Researcher: An arginine on a loop beside a run of strands marks this site on a bacterial DUF1108 family protein. The binder is an antibody Fv, with its heavy (HC) and light (LC) chains each numbered sequentially.

Target: MYYKTDDVCQKIINVDGFDFRLRVKKRAYSVEIVVLDHEGNSIDGILVSDENDLYTALDILKQSIYEWIGY

Starting Fv: VH: QVQLVQSGAEVKKPGASVKVSCKASGYNVTLRFIHWVRQAPGQRLEWMGDIILSTGATGYNQKFKGRVTITRDTSASTAYMELSSLRSEDTAVYYCARARNFRLDSWGQGTLVTVSS VL: DIVMTQSPLSLPVTPGEPASISCRSRQSLLRSDGDILLAWYLQKPGQSPQLLIYKASNRFSGVPDRFSGSGSGTDFTLKISRVEAEDVGVYYCFQHLDDPPTFGGGTKLEIK

Backbone model:
Amino acid sequence: MYYKTDDVCQKIINVDGFDFRLRVKKRAYSVEIVVLDHEGNSIDGILVSDENDLYTALDILKQSIYEWIGY
Amino acid sequence: QVQLVQSGAEVKKPGASVKVSCKASGYNVTLRFIHWVRQAPGQRLEWMGDIILSTGATGYNQKFKGRVTITRDTSASTAYMELSSLRSEDTAVYYCARARNFRLDSWGQGTLVTVSS
Amino acid sequence: DIVMTQSPLSLPVTPGEPASISCRSRQSLLRSDGDILLAWYLQKPGQSPQLLIYKASNRFSGVPDRFSGSGSGTDFTLKISRVEAEDVGVYYCFQHLDDPPTFGGGTKLEIK
């Protein structure tokens, strides 16, 4: 049985009372972080060098979340 | 409205090193990757590596690992790409570009590096 | 590396006529969330590349609506409904689905 790697690391974050999903996926040279809305549509994404940069990536992605909310 | 301004053209001899700078300005530019892409005469664009200005985290194309070093000065909002052990085939225009949501949406003006004896 | 193949290599066009540029990727560029991580760039003579289309079909801010992108999976098309003289240059497709990101070989659009 071959197990496929997928978006197993998901986290719910709350911004201004709205919940969003973060999807974290490891790539060959980077870590991909995507913010999803409640319907599973991507709002924005970023690549970082490794998993240690995840909260820095959250700060970056919060701007796109604010734009999506309508600020 | 991100702007990327690169250092001027360089002429180098084989075996030397070159360091190209890319000064970034604009909203939240230090929190996104700056990518380095080169284009040899008549050739396609080729990705070299990237850096986040705020943390200094880097990624490299394996083709260039060992010869390319990407660094930054966060207080100056500037990324640097240094290519060592230059050869004539390294003659190219070197670009920096800002990535947002998996696309390179702002590009520097390019820096011609000529490697000749 | 995901190989990106463009055709034609050169495309002479009379002003006012449509143009169509093809890009084929060796692997699907469709991500699990439905996004297609394919972009189109134009490099005008003597200039740096500029973004035209992202996610296969979305026009970047300020790009005229005569430019459109389409395709899914591995086959993509950039169309210009009426070519203008300012559209001259080399067009590149680009994938960022996987590392390293890669460009197509380019299509040179020329006025004949």
């Amino acid at each position: 049985m071959y197990y496929k790697t997928d978006d197993v690391c998901q986290k719910i974050i709350n911004v201004d009372g709205f919940d969003f999903r973060l999807r974290v996926k490891k790539r060959a040279y980077s870590v991909e972080i995507v913010v999803l809305d409640h319907e599973g549509n991507s709002i924005d994404g970023i690549l970082v060098s490794d998993e240690n940069d995840l909260y820095t990536a959250l700060d970056i992605l919060k701007q796109s979340i604010y734009e999506w909310i309508g600020y | 409205q991100v702007q990327l301004v690169q250092s001027g053209a360089e002429v180098k001899k084989p075996g030397a090193s070159v360091k190209v700078s890319c000064k970034a300005s604009g909203y939240n530019v230090t929190l996104r990757f700056i990518h380095w892409v080169r284009q040899a005469p008549g050739q396609r664009l080729e990705w070299m590596g990237d850096i986040i200005l705020s943390t200094g985290a880097t990624g490299y194309n394996q083709k260039f690992k060992g010869r390319v070093t990407i660094t930054r000065d966060t207080s100056a909002s500037t990324a640097y790409m240094e290519l060592s052990s230059l050869r004539s085939e390294d003659t190219a225009v070197y670009y920096c570009a800002r990535a947002r949501n998996f696309r390179l949406d702002s590009w520097g003006q390019g820096t011609l590096v000529t490697v000749s004896s | 590396d995901i190989v990106m193949t463009q055709s034609p290599l050169s495309l002479p066009v009379t002003p006012g006529e449509p143009a169509s540029i093809s890009c084929r990727s060796r692997q699907s560029l469709l991500r699990s969330d439905g996004d297609i991580l394919l972009a189109w760039y134009l490099q005008k003579p003597g200039q740096s590349p500029q973004l035209l289309i992202y996610k296969a079909s979305n026009r970047f801010s300020g790009v005229p609506d005569r430019f459109s992108g389409s395709g899914s999976g591995t086959d993509f098309t950039l169309k210009i409904s009426r070519v203008e003289a300012e559209d001259v240059g080399v067009y590149y497709c680009f994938q960022h689905l996987d590392d390293p990101p890669t460009f197509g070989g380019g299509t040179k659009l020329e006025i004949k």

Modeller: That is target Arg27, which pairs with LC Asp99. All structures and effects here are model predictions, plausible but untested. Binder residues carry HC or LC; unprefixed ones are the target's.

Researcher: Does HC p.Ile34Leu, in CDR-H1, gain or lose affinity?

Modeller: Neither, by prediction. Neither isomer makes steady contact with the target, so the parent sequence stays.

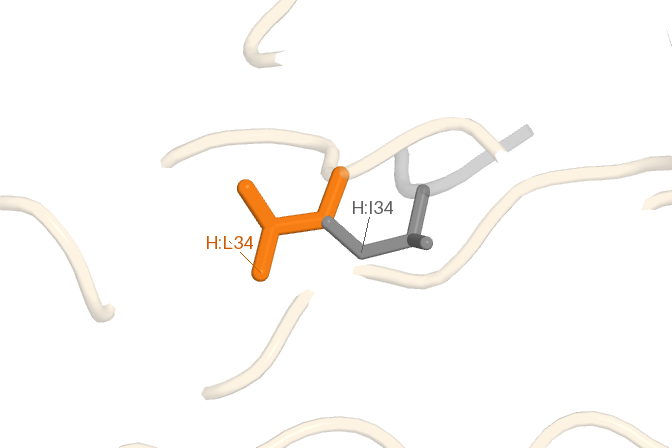
HC p.Ile34Leu, with no target residue near enough to draw; close-ups show old side chains gray, new ones orange and target residues blue. These views use one predicted model apiece and draw its polar contacts as dashes; some don't hold up in repeat predictions, and the text doesn't count them.

Researcher: True or false: a design with HC p.Asn28Phe, p.Phe33Trp and p.Phe102Val binds about as well as the parent sequence.

Modeller: False; predicted binding is far worse, with no reliable pose. In the parent sequence, HC Asn28 grazes Gln63, HC Phe33 rests on Leu47, and HC Phe102 in CDR-H3 covers Glu32, Val34, Gly45 and Leu47. Valine may be too small for that patch, but the blame cannot be divided.

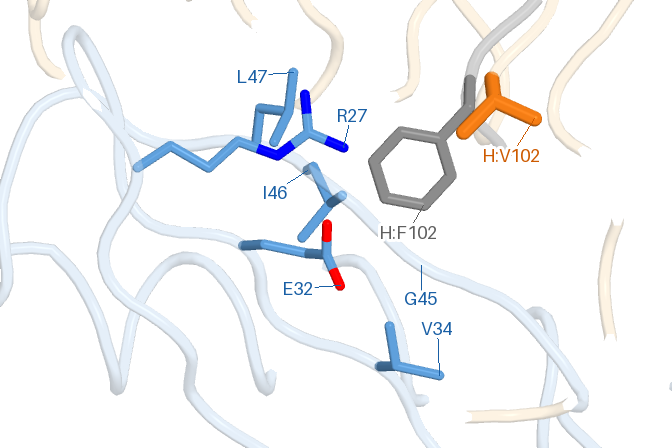
HC p.Phe102Val, overlaid on the earlier pose, near target Glu32, Val34, Gly45 and Leu47.

Researcher: Is LC p.Asp98Ser, in CDR-L3, a poorer binder?

Modeller: Yes, it is predicted to be poorer, and its placement becomes uncertain. The aspartate only brushes Arg27, so contacts explain little; its negative charge may help near that arginine.

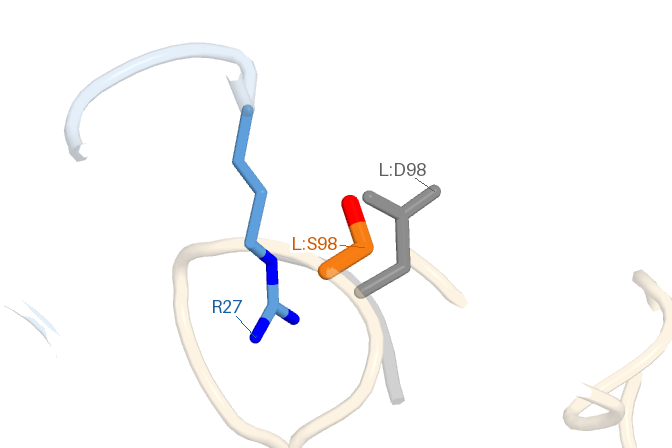
LC p.Asp98Ser beside target Arg27.

Researcher: Would HC p.Phe33Asn be a step backward?

Modeller: No, a large predicted step forward. The ring lay against Leu47, whereas the amide hydrogen-bonds to its backbone. A small polar group probably suits this strand by satisfying an exposed backbone group. This becomes the parent sequence.

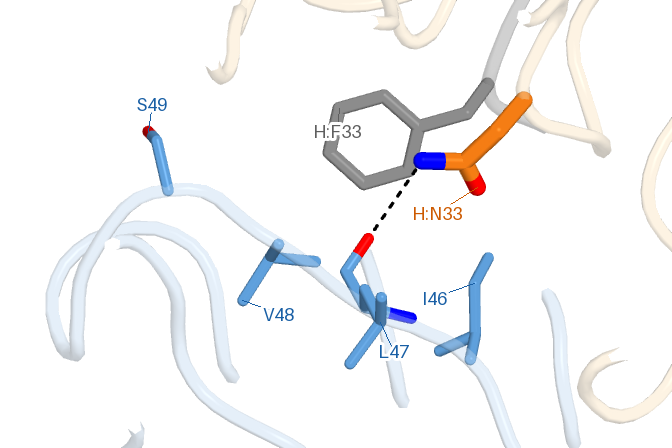
HC p.Phe33Asn beside target Ile46, Leu47, Val48 and Ser49.

Researcher: If it acquires HC p.Ile52Phe, HC p.Thr55Ser and LC p.Arg31Asp, which way does binding move?

Modeller: Sharply downward, the model suggests, and no pose is trustworthy. Beforehand, HC Ile52 and HC Thr55 in CDR-H2 touch Val48 and Thr56 respectively, while LC Arg31 in CDR-L1 forms a salt bridge with Glu32. The charge reversal is suspect, though not isolated here.

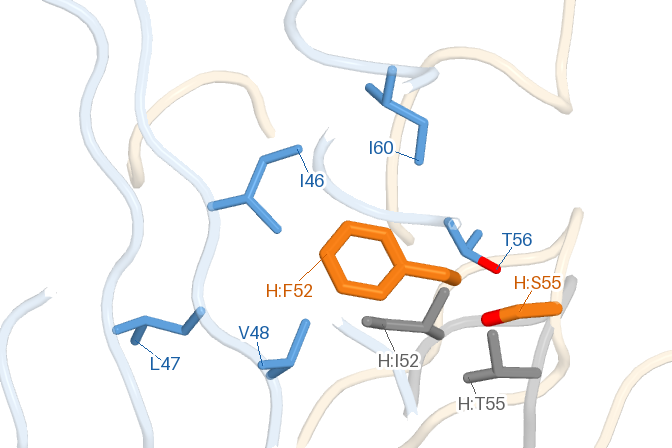
HC p.Ile52Phe and p.Thr55Ser near target Val48, Thr56 and Ile60.

Researcher: Is affinity gained or lost with LC p.Arg31Tyr, p.Asp33Gly and p.Leu97Ile?

Modeller: Much is lost in the prediction, along with any dependable pose. The design removes the charges pairing LC Arg31 with Glu32 and LC Asp33 with Arg23, a plausible cause. It also alters LC Leu97, whose backbone bonds to Arg27.

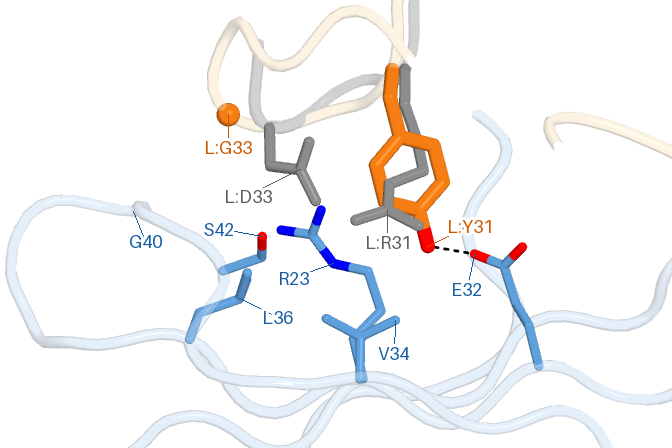
LC p.Arg31Tyr and p.Asp33Gly near target Arg23, Glu32 and Leu36.

Researcher: Claim: HC p.Ile52Phe alone binds about as well as the parent sequence.

Modeller: True, as modelled. The ring reaches beyond Val48 to Ile46, Thr56 and Ile60, and HC Thr55 meets Asp53. However, HC Arg100 loses its salt bridge with Glu67, and HC Phe102 leaves Ile46. These changes may cancel, and the substitution is not kept.

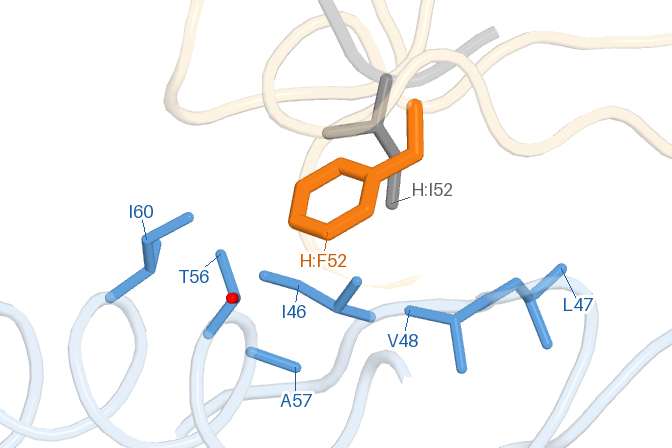
HC p.Ile52Phe among target Ile46, Val48, Thr56 and Ile60.

Researcher: Do HC p.Asn33Ser, LC p.His96Ile and LC p.Pro100Thr make a poorer binder?

Modeller: Yes, far poorer by prediction. HC Ser33 does not keep the bond to Leu47's backbone. LC Ile96 lacks the histidine's packing on Leu47 and its backbone bond to Arg27, and LC Thr100 loses a faint touch on Tyr29. The pose shifts, and new CDR-H1 contacts with Val48, Asp53 and Ile60 apparently cannot compensate.

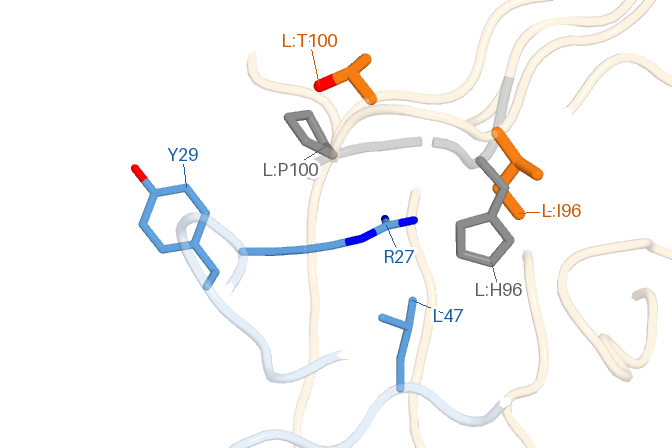
LC p.His96Ile and p.Pro100Thr near target Arg27, Tyr29 and Leu47.

Researcher: Would LC p.Arg31Asp alone be a step backward?

Modeller: Yes, computed binding worsens greatly and no convincing pose remains. Although the arginine sits near the like-charged Arg23, its salt bridge with Glu32 seems to matter more, and aspartate would put acid beside acid. This substitution could by itself account for the earlier drop with the CDR-H2 pair.

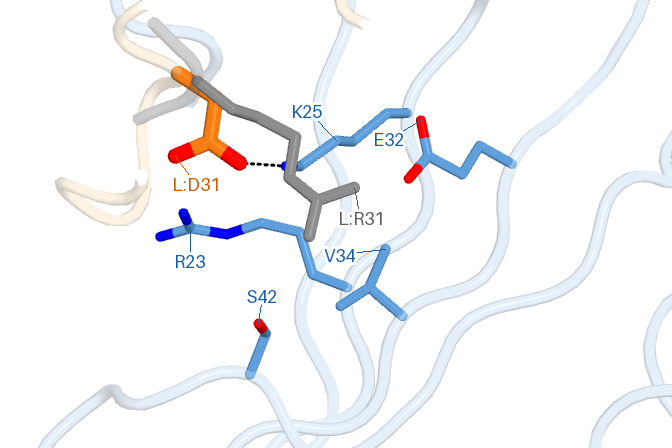
LC p.Arg31Asp near target Arg23, Lys25 and Glu32.

Researcher: Suppose the parent sequence acquires HC p.Phe102Tyr, LC p.Leu97Trp and LC p.Asp99Glu. Where does binding go?

Modeller: Far downward, the model predicts, without a settled pose. A hydroxyl may fit badly on HC Phe102's largely nonpolar patch, tryptophan may crowd the backbone bond to Arg27, and glutamate may overreach LC Asp99's bonds to Arg27, Tyr29 and Ser30. None is isolated.

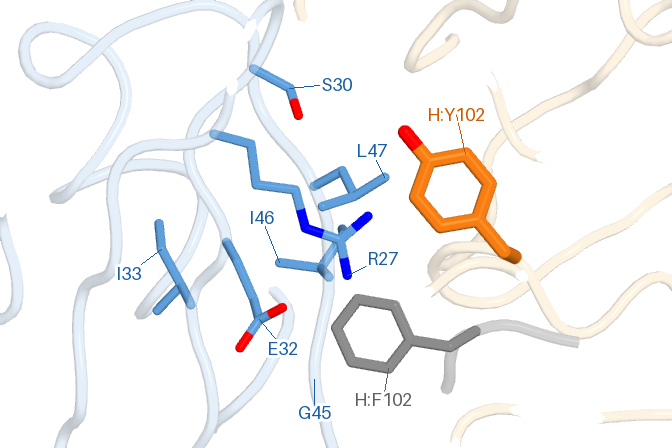
HC p.Phe102Tyr, overlaid on the earlier pose, near target Glu32, Gly45, Ile46 and Leu47.

Researcher: Do HC p.Ser54Val, p.Thr55Ser and p.Ala57Gly gain or lose affinity?

Modeller: They gain predicted affinity, giving a new parent sequence. The contacts hardly explain it. HC Val54 brushes Ile60 as well as Thr56, HC Ser55 trades packing on Thr56 for light touches there and on Asp53, and HC Gly57 still skims Ser49 and Asp53. HC Phe102 loses Ile46. Perhaps CDR-H2 sits more comfortably against the helix.

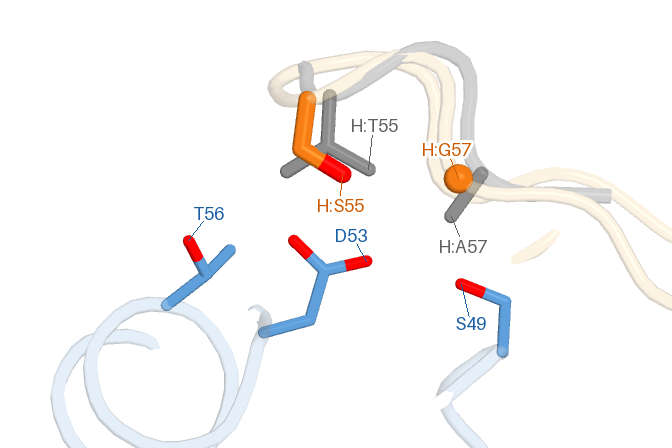
HC p.Thr55Ser and p.Ala57Gly near target Ser49, Asp53 and Thr56.

Researcher: True or false: adding HC p.Ile52Phe now leaves binding about equal.

Modeller: False; modelled binding improves, and the substitution is kept. Where isoleucine met Val48, the ring also covers Ile46, Asp53, Thr56 and Ile60, while HC Val54 settles onto Thr56. It was neutral before, so the altered neighbours probably let it fit between strand and helix.

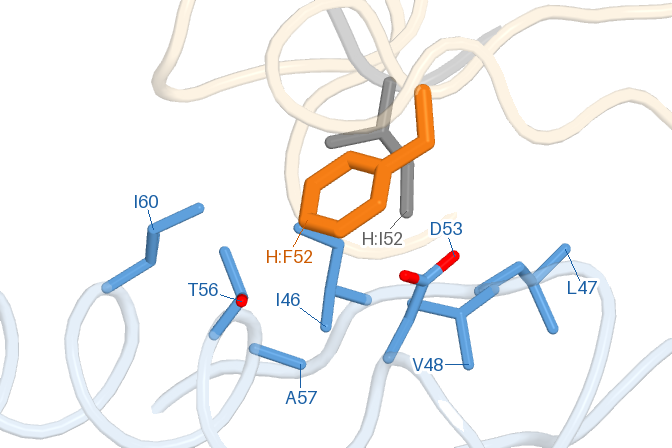
HC p.Ile52Phe among target Ile46, Val48, Asp53, Thr56 and Ile60.

Researcher: Is HC p.Gly57Tyr a poorer binder?

Modeller: Yes, by prediction. Glycine scarcely meets the target, while tyrosine packs against Ser49, Asp50 and Asp53 and makes a backbone hydrogen bond to Ser49. Added contact does not explain a loss; the loop may need glycine's flexibility or small size.

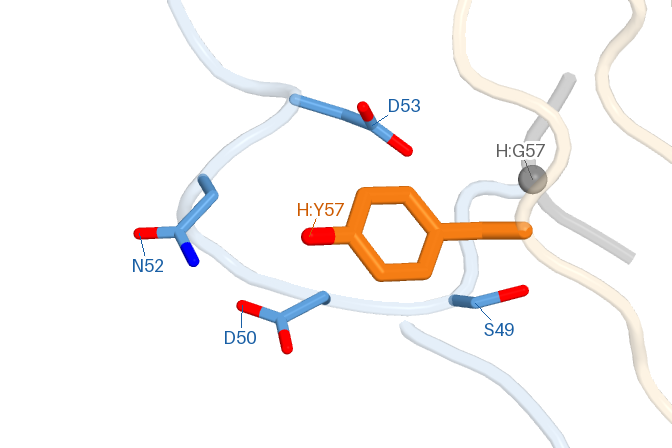
HC p.Gly57Tyr near target Ser49, Asp50 and Asp53.

Researcher: Would LC p.Asp99Tyr be a step backward?

Modeller: More like standing still, in the model. The Arg27 salt bridge and hydrogen bonds to Tyr29 and Ser30 give way to packing on Ser30 and Leu47 through Ser49, plus a bond to Leu47's backbone. HC Thr58 and HC Gly59 gain backbone bonds to Ser49, but HC Asn33 and LC His96 lose their bonds to Leu47 and Arg27. It looks like an even trade, and the aspartate stays.

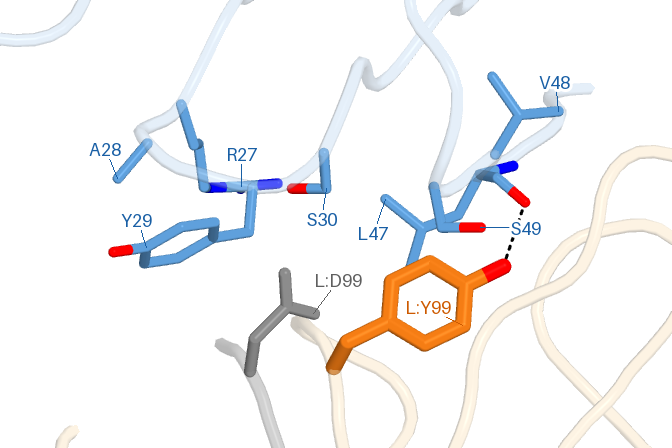
LC p.Asp99Tyr near target Arg27, Tyr29, Ser30 and Leu47.

Researcher: And if the parent sequence acquires LC p.Ser32Leu?

Modeller: Predicted binding stays flat. Serine's hydrogen bond to Arg23 becomes a glancing contact, perhaps cheaply because LC Asp33 also engages that arginine in the parent sequence. The serine stays.

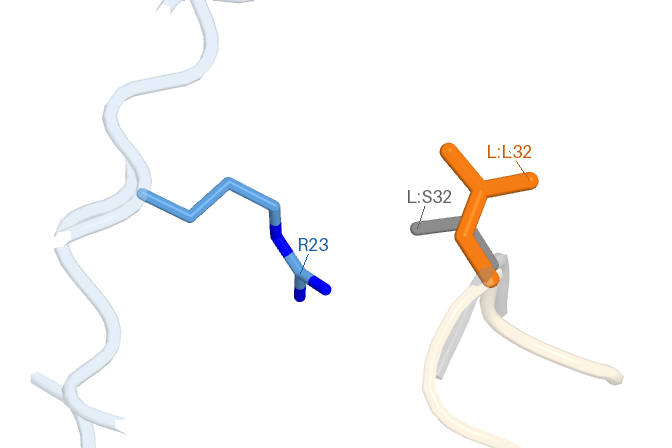
LC p.Ser32Leu beside target Arg23.

Researcher: Which design is best overall?

Modeller: The one carrying HC p.Phe33Asn, p.Ile52Phe, p.Ser54Val, p.Thr55Ser and p.Ala57Gly. It is predicted to bind far better than the start, with a confidently modelled interface.

Final Fv: VH: QVQLVQSGAEVKKPGASVKVSCKASGYNVTLRNIHWVRQAPGQRLEWMGDIFLVSGGTGYNQKFKGRVTITRDTSASTAYMELSSLRSEDTAVYYCARARNFRLDSWGQGTLVTVSS VL: DIVMTQSPLSLPVTPGEPASISCRSRQSLLRSDGDILLAWYLQKPGQSPQLLIYKASNRFSGVPDRFSGSGSGTDFTLKISRVEAEDVGVYYCFQHLDDPPTFGGGTKLEIK

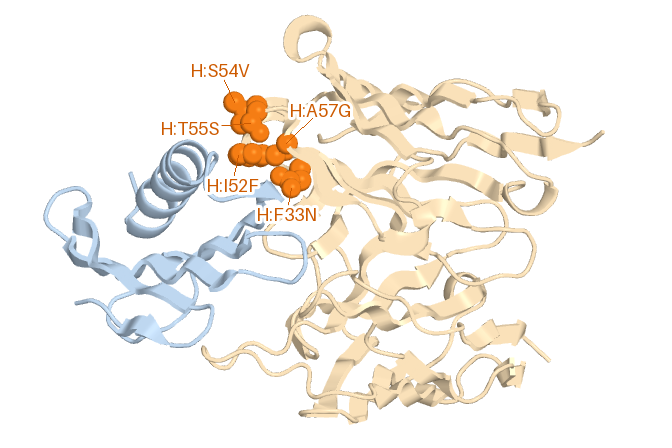
The final complex, target pale blue and binder pale orange, with side chains that differ from the start as orange spheres.

Researcher: What does this target want from a binder?

Modeller: The predictions favor asparagine at HC 33 for Leu47's backbone, and phenylalanine at HC 52 between strand and helix, accompanied by HC Val54, Ser55 and Gly57. They favor a positive LC Arg31 facing Glu32 and an acidic LC Asp98 near Arg27. The best model also retains HC Phe102 over Val34 and Leu47, LC His96 at Arg27 and Leu47, and salt bridges from HC Arg32 to Asp44 and LC Asp33 to Arg23, though none was changed alone. LC 99 accepts aspartate or tyrosine, and LC 32 serine or leucine. The predictions argue against an acid at LC 31, tyrosine at HC 57, and disturbing several established contacts at once.